# Substitutions in a nanobody against ATP synthase epsilon chain

The target is the ATP synthase epsilon chain from Actinomycetes.

Target sequence: MATLHVELLMPDRSLWSGEAGMVIAKTIDGDIGIMPGHSPVFGILSPGSLVRIREVPGDDSPGDAVRAAVRDGFLSVTNDRVSILTSTGQIAADVDVPAARSDLDSATNAAGAAAAVEESVDVRYARALLRAADQQA

Starting nanobody, numbered sequentially and not by an antibody scheme: EVQLVESGGGVVQPGGSLRLSCAASGFTVSSRGMYWYRQAAGIERELIASIFPDGSINYVDSVKGRFTISRDNSENTMYLQMNSLRAEDTGLYYCATDLETSYRLDDVWGQGTLVTVSS

Structure prediction before any mutation:
């Protein structure tokens, strides 16, 4: 089976790297899905979104094998290599759920009005952390 | 409530064609990534095709050139046109999408539609 070579990177460390059959990300233009043979792409990640990795060799899950929350960043695809660069992110296994819930409550209160809540990057990222972890729990 | 209902499966001779439908409710088919999976007896489900809001379409090698995924926003339905069917294509075909909530992301599956390719 053909695979992508995936790296999910922060400036100081790798969050995840490996082989996968599909990577799904949310860009400012909407969801994008990458499988082997995909054309070159550069995308801007939607603030506070999920990167989802599927069809990992040896993983039998029909859903996501890996989930990561990212605060910001970029996606680059060329020659079956997927690079995702973020300043702040976490894989599901490392998420502190109680802390993420507290962060969500704090960010929600700080944002105030309902419309400001939905646009807050702090709110979006805390939600992304919780979403990443819920599938792992 | 997000729901998916597959239809269009049946019995067909090798080399024949079928068109599967995946009727969606509770969301717009153009707003999310949507997937076709198939499952042969005794084997795990296999992703075979996907379509995403940016218009990107993906297929696994075993179906490229024979299957075509599409969607019709006015009918809120995704389709899988299956041509040049082979015995190896026999299986239960599922459509799927992802459901996002404030706290989690869950997969939503239809119940499946059976395709049998036999001489």
């Amino acid at each position: 089976m053909a695979t992508l070579h995936v790296e999910l990177l922060m400036p100081d460390r790798s969050l995840w790297s490996g082989e996968a059959g599909m990577v799904i990300a949310k860009t400012i233009d909407g969801d994008i899905g990458i499988m082997p043979g995909h054309s070159p792409v550069f995308g801007i990640l939607s603030p506070g979104s999920l990167v989802r990795i599927r069809e990992v060799p040896g993983d039998d899950s029909p859903g996501d094998a890996v989930r990561a929350a990212v605060r910001d960043g970029f996606l680059s695809v060329t020659n079956d290599r997927v690079s995702i660069l973020t300043s702040t992110g976490q894989i599901a296994a490392d998420v502190d759920v109680p802390a993420a819930r507290s962060d969500l409550d704090s960010a929600t209160n700080a944002a105030g009005a309902a419309a400001a809540v939905e646009e807050s990057v702090d709110v979006r990222y805390a939600r992304a952390l919780l979403r990443a972890a819920d599938q792992q729990a | 409530e997000v729901q998916l209902v597959e239809s269009g499966g049946g019995v067909v001779q090798p080399g024949g064609s079928l068109r599967l439908s995946c009727a969606a409710s509770g969301f717009t088919v153009s707003s999310r990534g949507m997937y076709w999976y198939r499952q042969a007896a005794g084997i795990e489900r296999e992703l075979i095709a996907s379509i995403f809001p940016d218009g990107s379409i993906n297929y696994v090698d075993s179906v490229k050139g024979r299957f075509t995924i599409s969607r019709d926003n006015s009918e809120n339905t995704m389709y899988l046109q299956m041509n040049s069917l082979r015995a190896e294509d026999t299986g239960l075909y599922y459509c799927a999408t992802d459901l996002e909530t404030s706290y989690r992301l869950d997969d939503v599956w239809g119940q499946g539609t059976l395709v049998t390719v036999s001489s």

All structures and binding effects here are computed predictions, not experimental measurements.

## 1. F52->S + D106->L

For the F52->S + D106->L variant, predicted affinity falls relative to the starting design. In the start, F52 in the binder's CDR2 rests against target M22, I24, D31, I32 and G33, while D106 in CDR3 lies near the like charge of target D134.

The candidate cannot be placed reliably on the target. Losing the aromatic ring may cost more than relieving the repulsion gains, but the two effects are not separated. Neither substitution is kept.

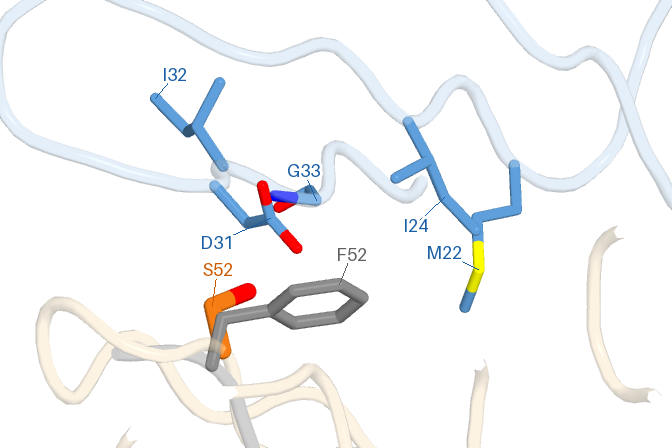
F52->S, laid onto the earlier design's pose, with the old side chain in gray, the new one in orange, and target M22, I24, D31, I32 and G33 in blue. Here and below, any dashes link polar atoms that lie close in one sampled model; the text follows the consensus of the predictions, so the two can differ.

## 2. D54->L

Once D54->L is introduced, the nanobody is predicted to bind more tightly. This CDR2 aspartate lies against target I32, whereas leucine contacts target D29 and G30. Binder S56 gains a hydrogen bond to the backbone of target G33, although binder D98 loses its salt bridge to target R54.

With target D29 and D31 nearby, removing a negative charge plausibly helps. This candidate becomes the best design so far.

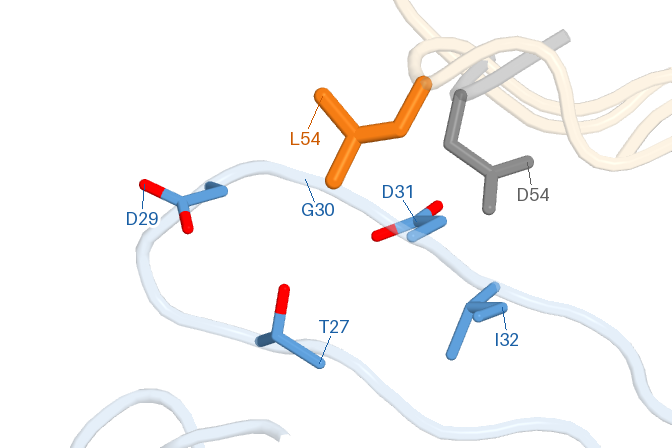
D54->L beside target T27, D29, G30, D31 and I32.

## 3. F52->I

The F52->I variant is predicted to bind far more weakly than the best design so far. Phenylalanine covers the target patch around M22, I24 and I32, and with isoleucine no dependable binding geometry emerges. Hydrophobicity alone seems insufficient, perhaps because a branched side chain cannot replace a broad, flat ring. F52 stays.

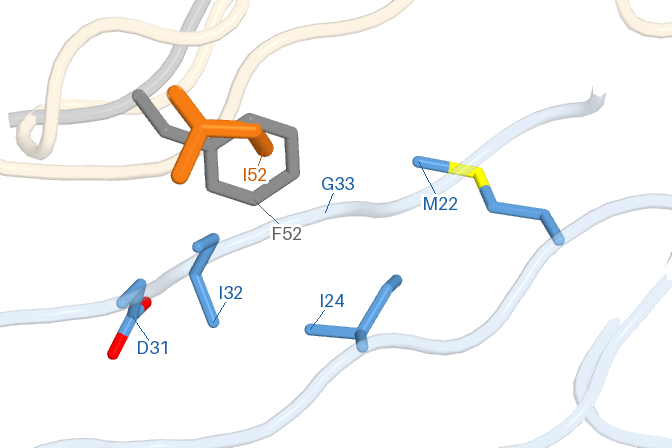
F52->I with target M22, I24, D31, I32 and G33.

## 4. G33->P

Modelled binding is impaired by G33->P. The binder's G33, in CDR1, only grazes target D31, and the proline variant's placement is too uncertain to assign contacts. Proline adds bulk and restricts the backbone, either of which could disturb a closely fitting loop. Glycine is retained.

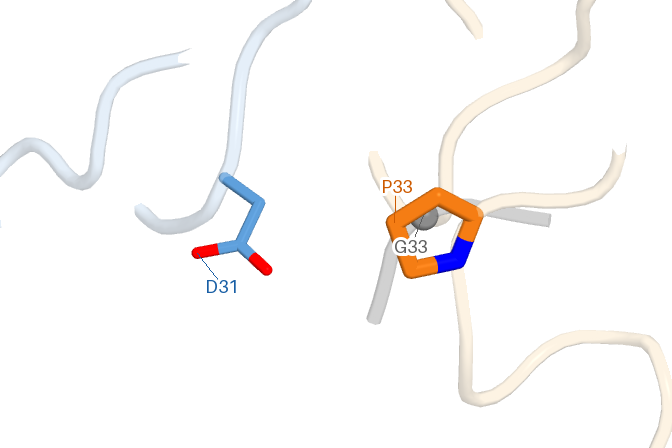
Binder G33->P near target D31.

## 5. S102->P + D107->E

Consider S102->P + D107->E. Relative to the best design so far, computed affinity is raised. Both CDR3 positions keep their roles: residue 102 brushes target R127 and R131, and residue 107 forms a salt bridge with target R54. Elsewhere, binder E100 loses a salt bridge to target K26.

These contacts do not explain the gain. Proline might steady the loop, or glutamate's longer reach might help, but neither is tested alone. Both are carried forward.

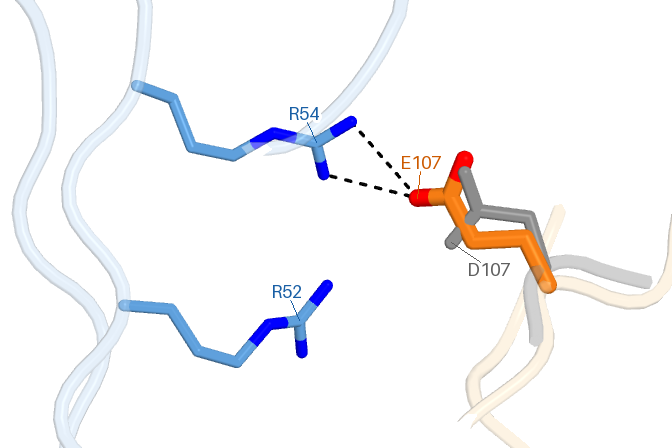
D107->E with target R52 and R54.

## 6. T101->Q + Y103->V

For T101->Q + Y103->V, predicted affinity rises over the best design so far. In CDR3, glutamine preserves threonine's backbone hydrogen bond to target R131. Tyrosine contacts target L104 and L130, while the smaller valine reaches only L130.

Binder P102 gains a backbone hydrogen bond to target R131. Against that, binder R104 loses its salt bridge to target D134, and binder L105 loses its packing against target L50 and its backbone hydrogen bond to target R67. The loop may settle better around R131, though neither substitution can be credited individually. Both are kept.

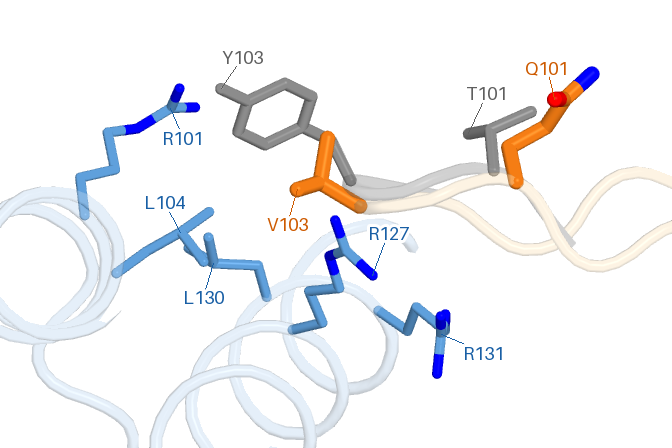
T101->Q + Y103->V among target R101, L104, R127, L130 and R131.

## 7. S56->N

Once S56->N is introduced, the nanobody is expected to bind neither more tightly nor more weakly. At this CDR2 position, both residues hydrogen bond to target H38 and the backbone of target G33, while packing shifts from target H38 to I32. The preserved polar contacts probably account for the similar result. S56 remains.

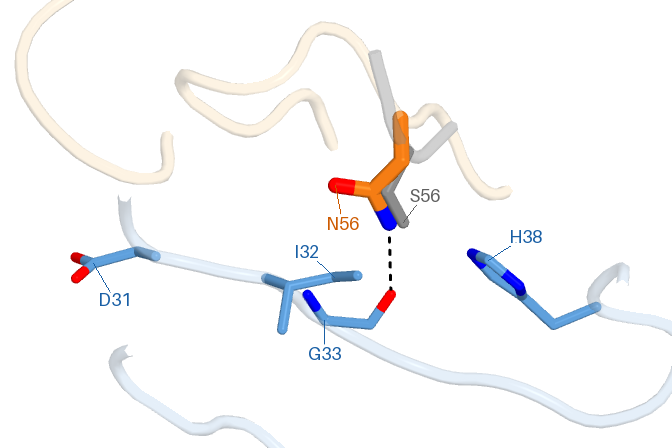
S56->N with target D31, I32, G33 and H38.

## 8. Y35->D + E100->D

All told, the Y35->D + E100->D variant binds far more weakly in the prediction. Beforehand, Y35 in CDR1 leans on target I24, and E100 in CDR3 both packs against target R131 and forms a salt bridge with it. Afterward, the complex has no trustworthy arrangement.

Aspartate at 35 would put charge beside a hydrophobic residue, and at 100 it would shorten the reach to arginine. Either could be responsible, and both are dropped.

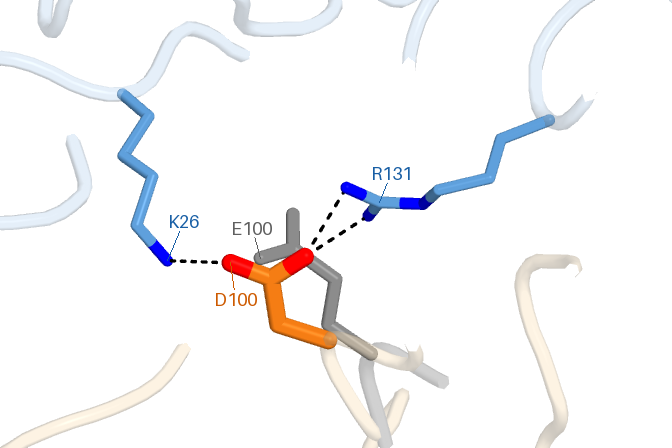
E100->D with target K26 and R131.

## 9. F52->Q

Predicted binding is severely impaired by F52->Q. The ring that lies across target M22, I24 and I32 gives way to a flexible polar amide, and the binder's position becomes uncertain. Together with the isoleucine result, this suggests that the patch needs both the shape and the nonpolar surface of phenylalanine, which is retained.

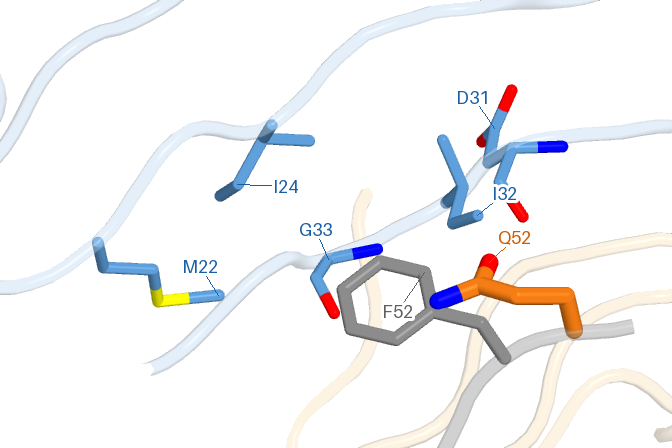
F52->Q beside target M22, I24, D31, I32 and G33.

## 10. L54->I + S56->T

Consider L54->I + S56->T. Computed affinity is about level with the best design so far. In CDR2, leucine now contacts target D29, and isoleucine extends this to G30 and I32. Threonine keeps serine's hydrogen bond to the target G33 backbone and packs against target I32 and H38, but gives up the hydrogen bond to H38.

Extra packing may offset the lost polar contact. The pair is not adopted.

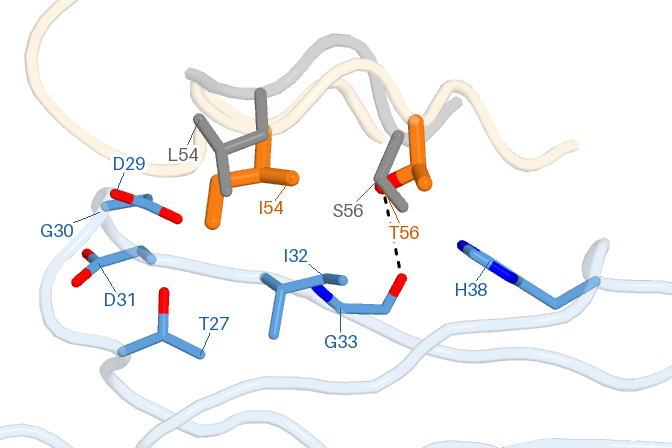
L54->I + S56->T with target residues including D29, G30, I32, G33 and H38.

## 11. G33->L

For the G33->L variant, predicted affinity falls sharply. Where the binder's glycine hardly meets target D31, leucine presses on target I24, and binder N58 gains contact with target M22. However, binder Y35, L47 and L54 lose their contacts with target I24, M22 and D29, respectively.

The new side chain appears to displace its neighbors, so an added hydrophobic contact can be a net loss. Glycine stays.

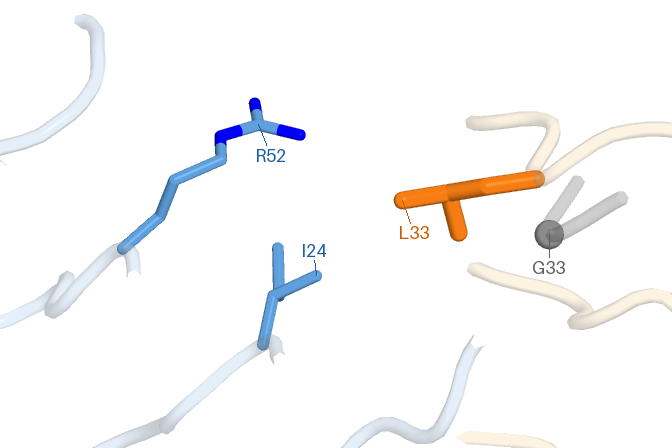
Binder G33->L with target I24 and R52.

## 12. D98->P + V103->D

Once D98->P + V103->D is introduced, the nanobody becomes a far weaker binder in the model. In the best design so far, these CDR3 residues supply a salt bridge from D98 to target R52 and packing from V103 against target L130.

No reliable complex is obtained for the candidate. Proline cannot form the salt bridge, and aspartate suits a leucine surface poorly, but their shares of the loss are unknown. Neither is kept.

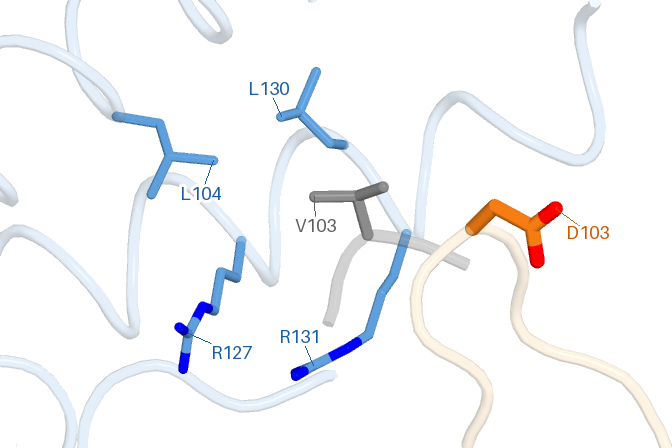
V103->D, laid onto the earlier design's pose, with target L104, R127, L130 and R131.

## 13. R32->N

All told, the R32->N variant is predicted to bind about as well as the best design so far. The CDR1 arginine only skims target D31, and asparagine makes no lasting target contact. Binder Y35, L47 and D98 gain packing against target M22, M35 and R52, respectively, without evident benefit. Position 32 seems peripheral, and R32 remains.

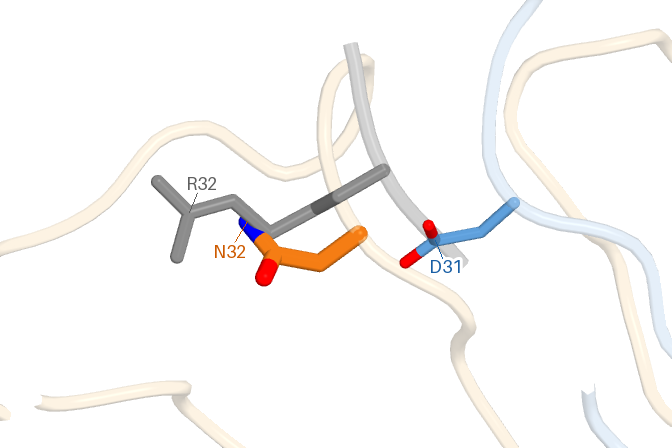
R32->N near target D31.

## 14. Y59->F

Modelled binding is essentially unchanged by Y59->F. Either ring at this CDR2 position makes only glancing contact with target M35, so the tyrosine hydroxyl probably contributes little to the interface. Y59 is kept.

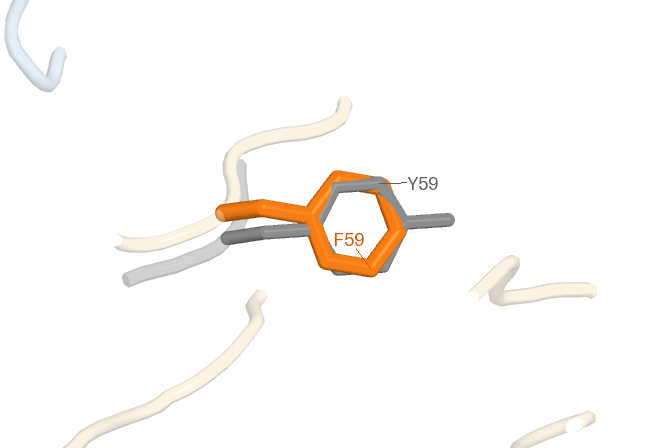
Y59->F, with no target residue close enough to be drawn.

## 15. L105->Y

Consider L105->Y. Relative to the best design so far, expected affinity is lowered. The CDR3 leucine lies against target R52 and R67. Tyrosine keeps R52 and adds target L50 and R131 but leaves R67, while binder E100 regains its salt bridge to target K26.

The contacts alone do not explain the decline, although losing R67 or accommodating a larger ring may be costly. L105 stays.

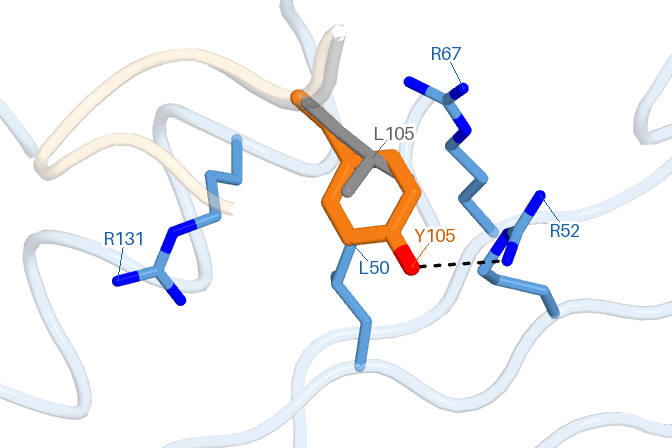
L105->Y among target L50, R52, R67 and R131.

## 16. G33->Y

For the G33->Y variant, predicted affinity falls steeply. Glycine's slight contact with target D31 gives way to tyrosine packing against target I24. Binder F52 loses contact with target M22, and binder N58 loses its hydrogen bond to the target M35 backbone. A salt bridge from binder E100 to target K26 appears but does not compensate.

Proline, leucine and tyrosine all fare worse than glycine, suggesting little room for a side chain here. The substitution is rejected.

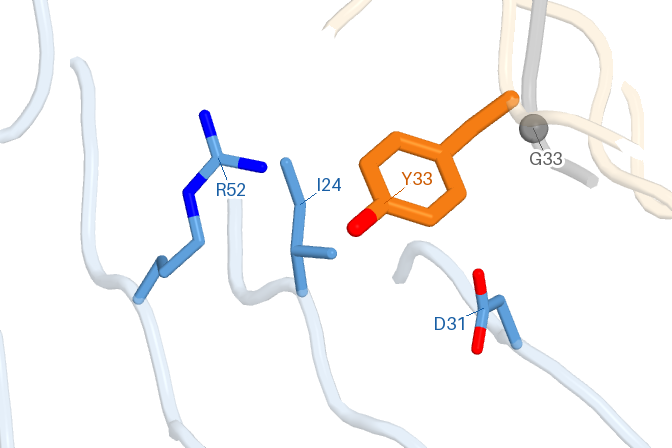
Binder G33->Y with target I24, D31 and R52.

## The best design and what the target favors

The best design overall is candidate 6, which carries D54->L + T101->Q + S102->P + Y103->V + D107->E. It is predicted to bind far better than the start, with moderate confidence in the modelled interface.

Final sequence: EVQLVESGGGVVQPGGSLRLSCAASGFTVSSRGMYWYRQAAGIERELIASIFPLGSINYVDSVKGRFTISRDNSENTMYLQMNSLRAEDTGLYYCATDLEQPVRLDEVWGQGTLVTVSS

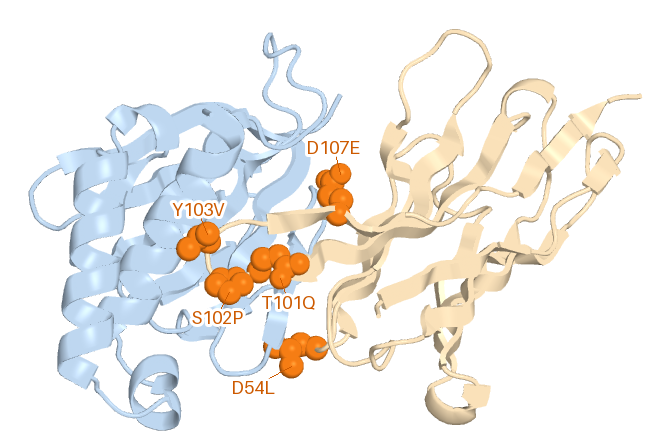
The whole final complex, with the target in pale blue, the binder in pale orange, and side chains that differ from the start as orange spheres.

The predictions favor phenylalanine at binder position 52, covering target M22, I24 and I32, with binder Y35 and L47 adding to the packing. Near target D29, they prefer an uncharged aliphatic residue at binder position 54 to aspartate. Small polar residues at 56 and 58 supply hydrogen bonds to the target backbone at G33 and M35.

In CDR3, the favored design pairs acidic D98 and E100 with target R52 and R131, and places aliphatic V103 against target L130 and L105 against target R52 and R67. Binder Q101 and P102 make backbone hydrogen bonds to target R131. The CDR3 gains come from paired substitutions, and E107's salt bridge is absent from the final model, where framework Y37 hydrogen bonds to target R54.

The predictions tolerate the modest changes tried at binder positions 32, 56 and 59. They disfavor removing the F52 ring, replacing the binder's G33 with something larger, and enlarging L105 to tyrosine. They also disfavor the paired changes that put aspartate against a hydrophobic target residue while altering an acidic partner of the target's arginines.